The target is a bacterial hemerythrin-like domain-containing protein: MKTVHGKPYRHGHGTDEQHKQDQALFSKLLEQHEQLERHTQKIDNGIIATTTSQNSELAKVLQDHVIGMGKRFGMGRAIRSWDPLFAALFEYKDQINMHYEAIENGVQATLTAEDPKLVELIHCHDLTLHGFVDEGFEAGGRESPKPDWLD

The starting design is a 73-residue minibinder: QPFYNYYFMDLSDKEYVEFFRELLENYAREHFSEEDRRKLERVYEEIVRNRDNIDYKLLRRFHRLFWAAYERR

Predicted starting complex, target first:
């Protein structure tokens, strides 16, 4: 990730073949969002969330997409730079722990942070993901909810 | 809605310039009011002037104007 005069870098090398593959997976999930279910459990320092589908092909797409996004988040490959919540998630990425586990028909994600302000980011991010599951592409262009302290 | 996929991609500065141009030329000019189009075009001009290192606040400003106009269409 590059910066200019100490400002966070919001993007890098642009779209490559892996990005195109991830986009195709994401599009399939949003096109068929009505076949997705998401459940969230709040825990002391974050959340445990499951996203599943009874459609086995879509469940596989979900697993592949989440693994890909986890890798890109870890690399600091920012997405949705126009969305304050996502900008903050990438700014604080080294203080947010993400663990993904394949489960029957989907994926389980555990997101945690030690700083309570970052736990609020995690909760807002979860609300955004529920929006994608509930509304598909209609939620894609809307800004995420964000905690009061952000911006 | 053909460009919603760009909202989820790791875009370079050049790709953001192209993406926002497509939104202006392929959607806004056909579907938004003249006032909304002018607001977007002014922000887009600033984005282009800074295309070698676009401030994320400019990206956010364009996006907010676009979605506000989209809600009003």
């Amino acid at each position: 990730m590059k910066t200019v005069h100490g400002k966070p870098y919001r993007h890098g090398h642009g779209t490559d073949e892996q990005h195109k593959q991830d986009q195709a997976l994401f599009s399939k999930l949003l096109e068929q969002h009505e076949q997705l279910e998401r459940h969230t459990q709040k825990i002391d320092n974050g959340i445990i969330a499951t996203t599943t589908s009874q459609n086995s092909e879509l469940a596989k797409v979900l697993q592949d997409h989440v693994i890909g996004m986890g890798k890109r988040f870890g690399m600091g490959r920012a997405i949705r730079s126009w969305d304050p919540l996502f900008a903050a998630l990438f700014e604080y990425k080294d203080q947010i722990n993400m663990h993904y586990e394949a489960i029957e028909n989907g994926v389980q994600a555990t997101l945690t942070a030690e700083d309570p302000k970052l736990v609020e980011l995690i909760h807002c991010h979860d609300l955004t993901l529920h929006g994608f599951v509930d509304e598909g592409f209609e939620a894609g262009g809307r800004e995420s909810p964000k905690p009061d302290w952000l911006d | 809605q053909p460009f919603y996929n760009y909202y989820f991609m790791d875009l370079s500065d050049k790709e953001y310039v192209e993406f926002f141009r497509e939104l202006l030329e392929n959607y806004a000019r056909e579907h938004f009011s003249e006032e909304d189009r002018r607001k977007l075009e002014r922000v887009y001009e600033e984005i282009v002037r800074n295309r070698d290192n676009i401030d994320y606040k400019l990206l956010r400003r364009f996006h907010r104007l676009f979605w506000a106009a989209y809600e009003r269409r």

The binder's first helix meets a largely hydrophobic patch around the target's Phe26, Trp82 and Phe137. The following loop runs past the target's His11 to His19 stretch and Arg77, while the fourth helix lies against its Trp82, Gly141 and Glu143. Structures and changes in binding all come from a prediction model, so they are plausible estimates rather than measurements.

Mutated residues belong to the binder, and the partners they contact to the target. Each candidate is compared with the reference, the best design so far.

## Candidate 1

The mutations are Gln1 to Gly, Leu11 to Asp and Ser12 to Asp, all at loop positions. Gln1 grazes Glu138, and the other two brush the loop around Gly14. Predicted affinity decreases. The model finds no reliable pose, leaving the cause open.

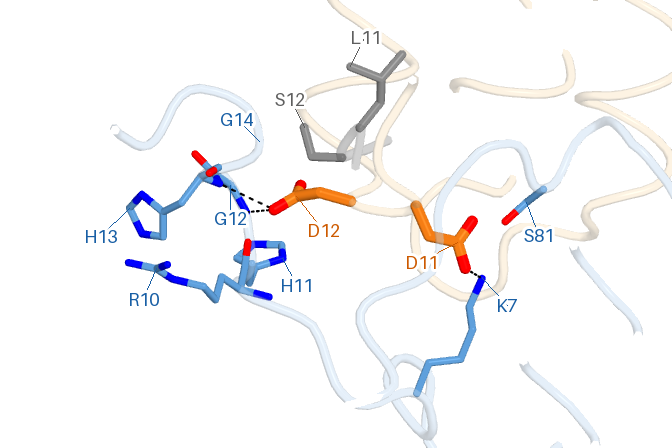
Leu11 to Asp and Ser12 to Asp near the target's Arg10 to Gly14, with old side chains gray, new ones orange and target residues blue. These views use one predicted model apiece and draw its polar contacts as dashes; the text counts only contacts that most of the models share.

## Candidate 2

Ile54 to Asp changes a loop residue that skims Arg10, and Trp67 to Gln a fourth-helix residue packed on Gly141. The pair decreases predicted affinity, and placement becomes uncertain. Losing a broad ring that can lie flat on glycine may contribute.

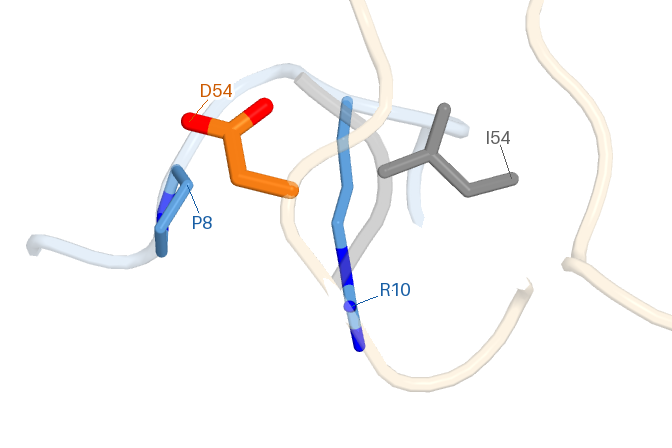
Ile54 to Asp, with the target's Pro8 and Arg10.

## Candidate 3

Asp13 to Glu and Arg60 to Lys both preserve charge. Asp13 rests on His11, and Arg60, in the fourth helix, on Trp82 and Pro84. Predicted affinity decreases sharply, with no trustworthy pose. Keeping charge is evidently not enough, though either mutation could be responsible.

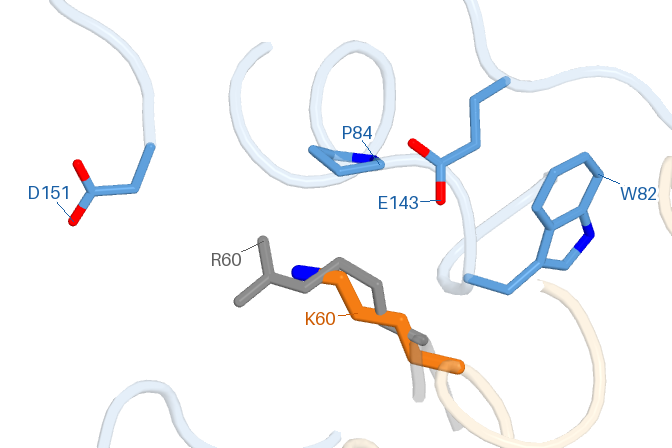
Arg60 to Lys, with the target's Trp82, Pro84, Glu143 and Asp151.

## Candidate 4

Ser12 to Asp is tested alone, where serine lightly touches Gly12, His13 and Gly14. Predicted affinity holds steady, so the reference stays. Asp12 packs on Gly14 and the binder's Asp10 gains a salt bridge to Arg72, but its Arg64 stops packing on Glu143. These changes may cancel.

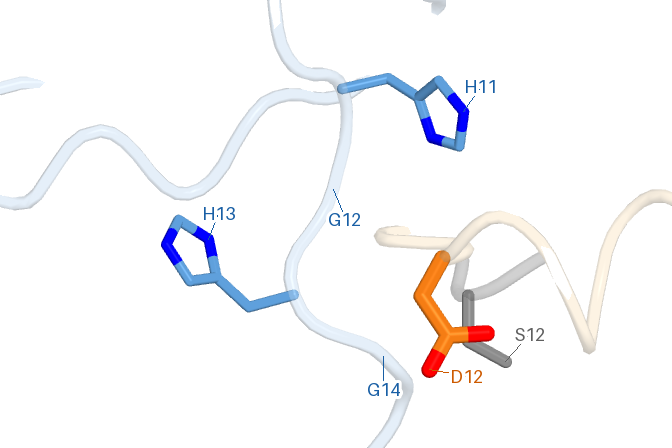
Ser12 to Asp beside the target's His11 to Gly14.

## Candidate 5

This candidate combines Tyr7 to Phe, Phe8 to Asp and Tyr56 to Glu. In the first helix, Tyr7 covers Trp82, Gly140 and Gly141, while Phe8 sits among Phe26, Leu30, Arg80, Phe132 and Gly140. Tyr56 only grazes Ser81. Predicted affinity decreases and no dependable pose emerges. Burying a carboxylate in the hydrophobic site of Phe8 is a plausible cost.

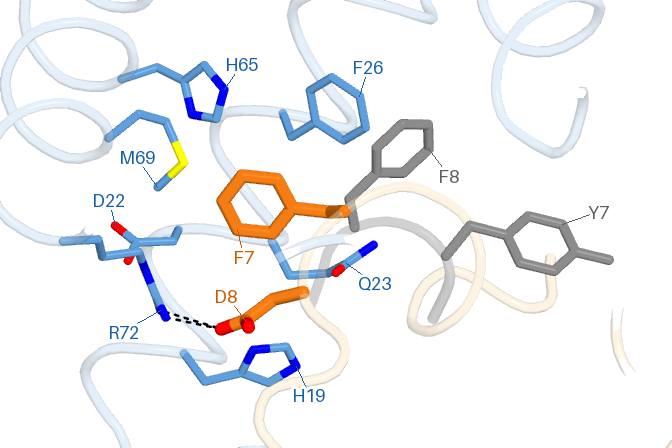
Phe8 to Asp and Tyr7 to Phe, with the target's Phe26, His65 and Met69.

## Candidate 6

Tyr4 to Ile replaces a ring packed on Phe137. Glu15 to Ser shortens a second-helix residue that lies on Gly14 and hydrogen bonds to Thr15. The result is a decrease in predicted affinity. Without a settled pose, the two effects cannot be separated.

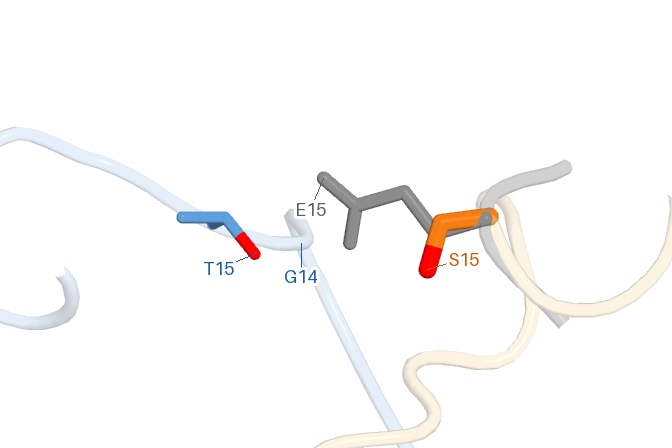
Glu15 to Ser near the target's Gly14 and Thr15, overlaid on the reference pose.

## Candidate 7

Phe8 to Met alters the residue beside Phe26 and Leu30, and Arg60 to Gln the one on Trp82 and Pro84. Predicted affinity is essentially unchanged, and neither is kept. Met8 still meets Phe26 but now reaches Asp22, Gln23, His65 and Met69, while Gln60 retains both partners. This suggests that position 8 accepts a flexible hydrophobe and position 60 can pack without a charge.

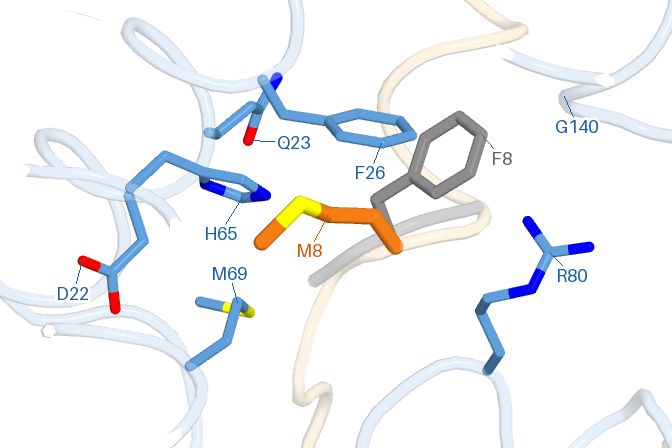
Phe8 to Met among the target's Phe26, His65 and Met69.

## Candidate 8

Tyr16 to Asn shrinks a second-helix residue in slight contact with Arg80, Ser81 and Trp82. Predicted affinity decreases. Asn16 merely brushes His11, and packing is lost from the binder's Tyr7 to Trp82, Asp10 to Arg77 and Asp13 to His11. The ring probably supports its neighbours.

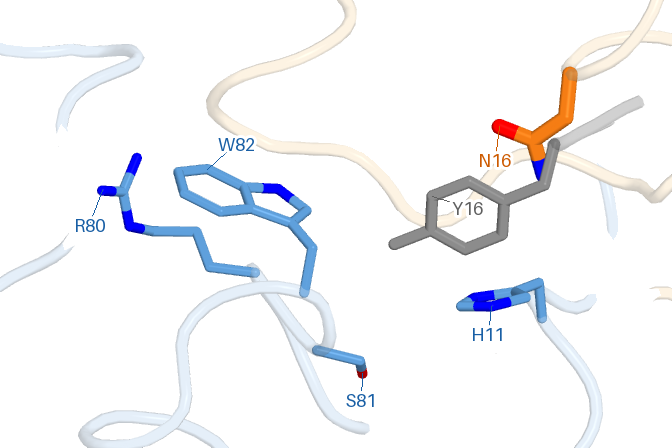
Tyr16 to Asn, with the target's His11 and Arg80 to Trp82.

## Candidate 9

Asp10 to Asn neutralizes a loop residue that packs on His19 and forms a salt bridge with Arg77. There is a decrease in predicted affinity, and the pose is unresolved. Asparagine may give up the bridge without reaching substitute partners.

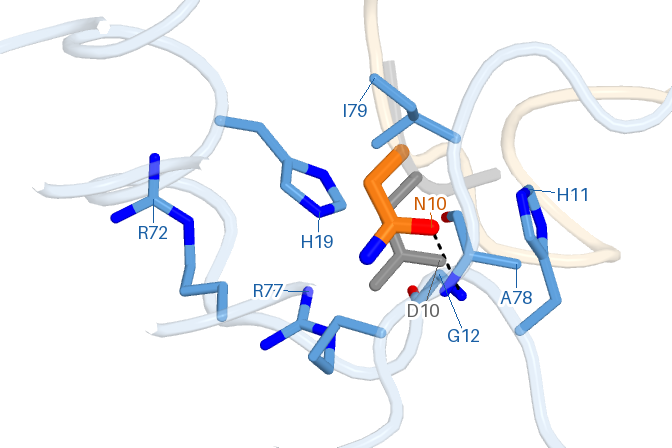
Asp10 to Asn near the target's His19, Arg72 and Arg77.

## Candidate 10

Phe8 to Tyr adds a hydroxyl in the Phe26 patch, and Asp10 to Lys reverses the charge facing Arg77. Predicted affinity decreases steeply. No convincing pose remains, but repulsion from arginine and a buried hydroxyl are both possible penalties.

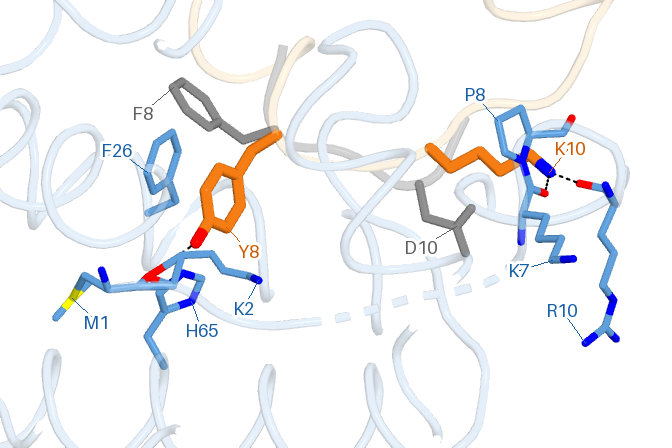
Asp10 to Lys and Phe8 to Tyr, with the target's Arg10, Phe26 and His65.

## Candidate 11

Asp10 to Gly removes the side chain bridging to Arg77, and Asp13 to Asn neutralizes the one on His11. Predicted affinity barely moves, leaving the reference in place. Gly10 makes a backbone hydrogen bond with Ala78, while Asn13 only skims His11. Glycine's flexibility may let the main chain compensate for the lost bridge.

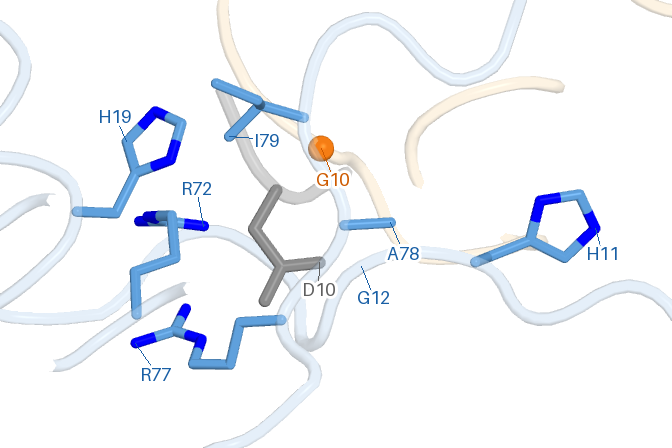
Asp10 to Gly near the target's Arg77, Ala78 and Ile79.

## Candidate 12

The mutations are Phe8 to Val, Asp13 to Pro and Arg64 to Gln. The old residues contact the Phe26 patch, His11 and, through a salt bridge, Glu143, respectively. Predicted affinity stays level, and the set is dropped. Val8 keeps only Phe26, and Gln64 hydrogen bonds to Glu143. Pro13 and the binder's Leu11, Tyr16 and Leu59 all pick up Tyr9, perhaps offsetting the smaller hydrophobe.

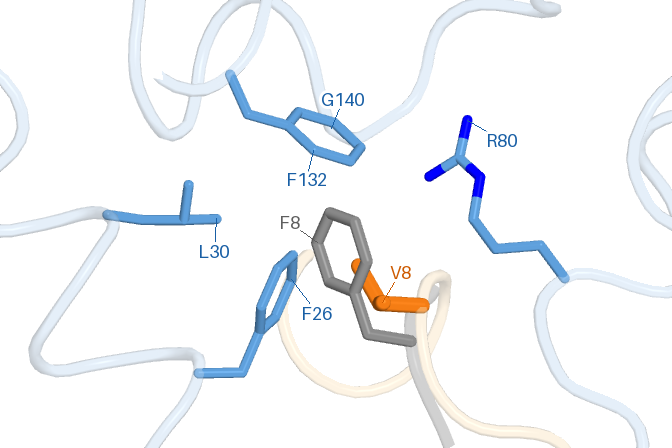
Phe8 to Val, with the target's Phe26, Leu30 and Phe132.

## Candidate 13

Leu11 to Ile changes a residue grazing Gly14 and Thr15, while Glu15 to Phe replaces a hydrogen-bonding partner of Thr15. Together they decrease predicted affinity and leave the pose in doubt. A bulky ring may suit this polar loop poorly, although it is not tested alone.

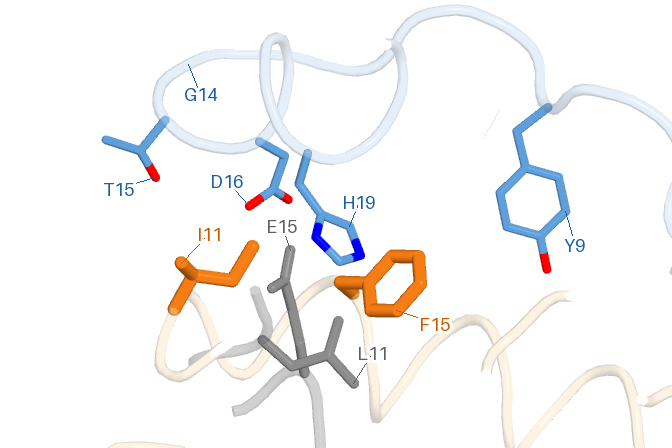
Glu15 to Phe and Leu11 to Ile near the target's Gly14, Thr15 and Asp16.

## Candidate 14

Tyr7 to Leu, on Trp82, Gly140 and Gly141, is paired with Ser12 to Asp, at the edge of Gly12 to Gly14. Predicted affinity increases, making this the new reference. Leu7 keeps all three partners and Asp12 packs on Gly12. The binder's Phe8 gains Phe137, and its Tyr56 settles on Ser81. Since Asp12 alone is neutral, leucine probably makes the difference, perhaps by letting the helix seat more closely.

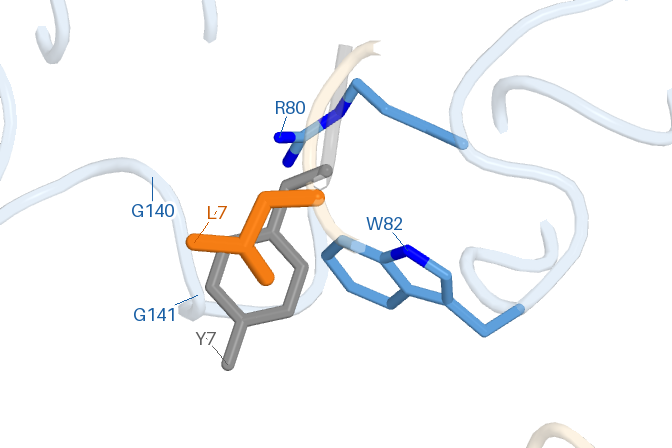
Tyr7 to Leu against the target's Trp82, Gly140 and Gly141.

## Candidate 15

Tyr4 to Glu replaces the ring on Phe137, and Glu71 to Gln changes a fourth-helix residue with no lasting target contact. Predicted affinity increases, and both are carried forward. Glu4 still packs on Phe137 and adds a hydrogen bond to Ser27, which isoleucine's side chain could not offer. The binder's Tyr16 engages Ser81, while its Glu15 stops bonding to Thr15. Gln71 stays out of contact, but its contribution cannot be excluded.

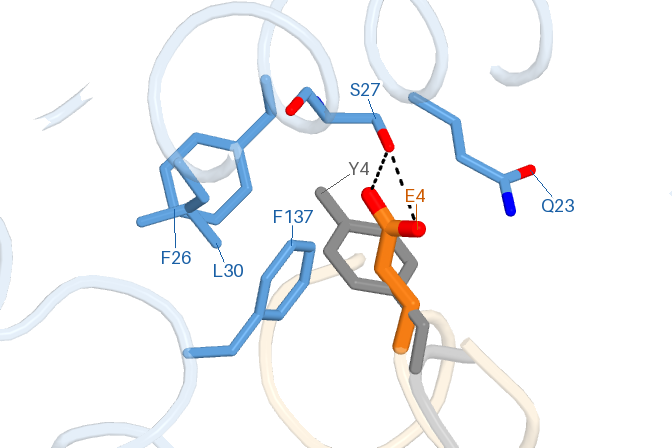
Tyr4 to Glu, with the target's Ser27 and Phe137.

## Candidate 16

Asp13 to Asn is tested alone, at a position that now has no persistent target contact. A large decrease in predicted affinity follows. Asn13 brushes Tyr9 and His11, and the pose shifts: the binder's Phe8 trades Leu30, Phe132 and Phe137 for His65, Met69 and Ile79. The local contacts do not explain the loss. Asn13 is tolerated in candidate 11, so its effect seems to depend on context.

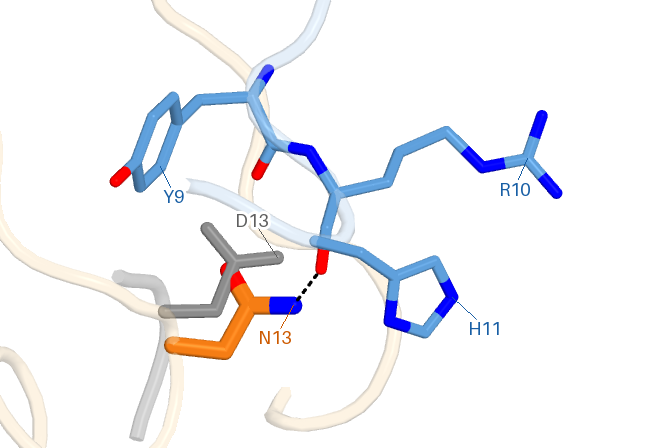
Asp13 to Asn near the target's Tyr9 to His11, with the old binder overlaid on the new pose.

## Candidate 17

Leu11 to Asp changes a residue now skimming His13, His19 and Ala78. It comes with Lys14 to Pro and Phe20 to Leu, at second-helix positions without stable target contacts. Predicted affinity increases, and all three enter the reference.

In a shifted pose, Asp11 hydrogen bonds to Ser81 and the Ala78 backbone, and packs on Ala78 and Ile79. Pro14 grazes Tyr9 and its neighbours, while Leu20 stays clear. The new bonds may anchor the loop, and proline may stiffen the helix start. Asp11 also appears in candidate 1, so its surroundings probably matter.

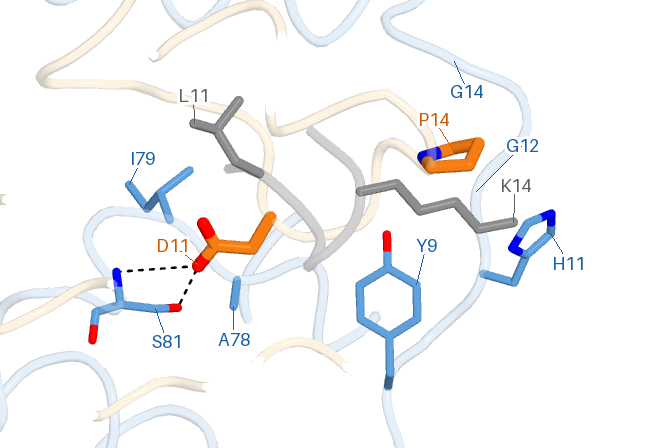
Leu11 to Asp and Lys14 to Pro, with the target's Tyr9, Ala78 and Ser81.

## Candidate 18

Asp10 to Gln lengthens and neutralizes the residue that packs on His19 and bridges to Arg77. This increases predicted affinity and sets a new reference. Gln10 hydrogen bonds to His19, Arg72, Arg77 and the Gly14 backbone. The binder's Met9 gains a backbone bond with Arg80, although its Asp11 loses some contacts. Glutamine's extra reach plausibly builds a network that asparagine could not, though that was tried in an earlier background.

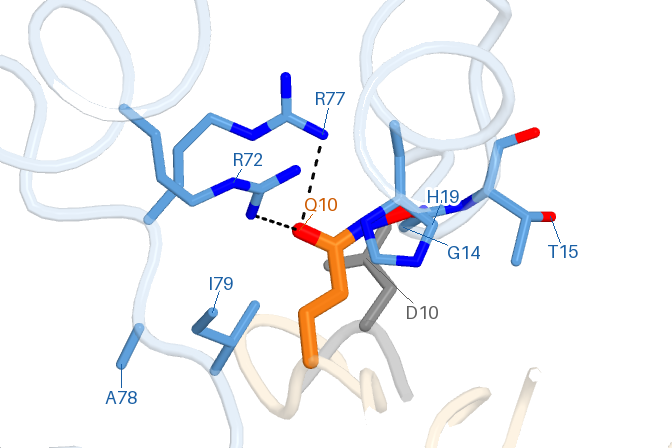
Asp10 to Gln among the target's Gly14, His19, Arg72 and Arg77.

## Candidate 19

Asp11 to Leu replaces a hydrogen-bonding partner of Ser81, and Asp12 to Thr removes salt bridges to Arg10 and Arg77. Predicted affinity decreases strongly. The pose shifts, Leu11 has no consistent partner, and Thr12 packs on Tyr9. The binder's Phe3 and Leu7 also leave Phe137. The two acids together probably hold the loop against this basic surface.

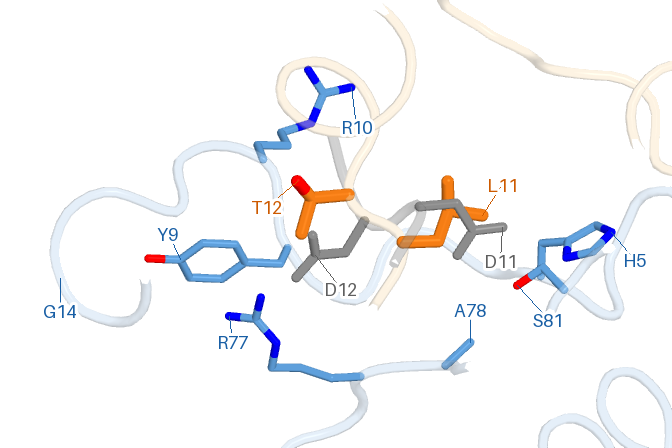
Asp11 to Leu and Asp12 to Thr, with the target's Arg10, Arg77 and Ser81.

## The final design

Candidate 18 is best overall, with a confidently modelled interface and much higher predicted affinity than the start. It carries Tyr4 to Glu, Tyr7 to Leu, Asp10 to Gln, Leu11 to Asp, Ser12 to Asp, Lys14 to Pro, Phe20 to Leu and Glu71 to Gln.

Its sequence is: QPFENYLFMQDDDPEYVEFLRELLENYAREHFSEEDRRKLERVYEEIVRNRDNIDYKLLRRFHRLFWAAYQRR

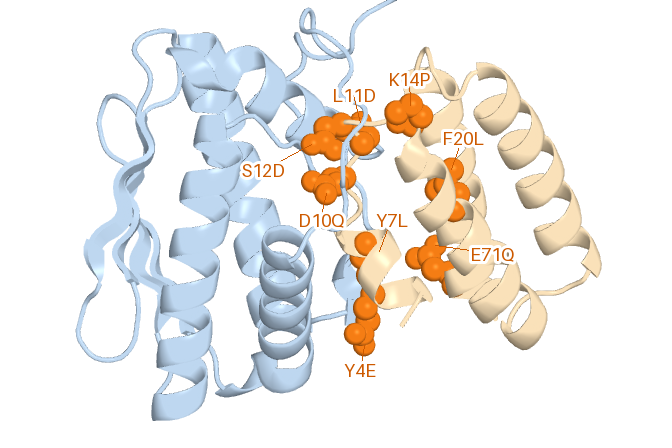
The final complex, with the target pale blue, the binder pale orange and side chains that differ from the start as orange spheres.

## What this target wants

In the binder's first helix, the predictions favor hydrophobic side chains at positions 7 and 8: leucine against the target's Trp82 and Phe137, and phenylalanine among its Phe26, His65 and Met69. At position 4, glutamate can both pack on Phe137 and bond to Ser27.

In the loop they favor polar residues, with Gln10 reaching the target's His19, Arg72 and Arg77, Asp11 bonding to Ser81, and Asp12 pairing with Arg10 and Arg77. The binder's fourth helix completes the modelled interface, placing Arg60 and His63 on Trp82, Arg64 by Glu143 and Trp67 over Gly141.

The predictions argue against shrinking the binder's Tyr16 to asparagine and, in the later loop, against neutralizing Asp13 or removing Asp11 and Asp12 together. Polar groups at position 8 and lysine at position 10 also look unfavorable, though that evidence comes only from combined mutations.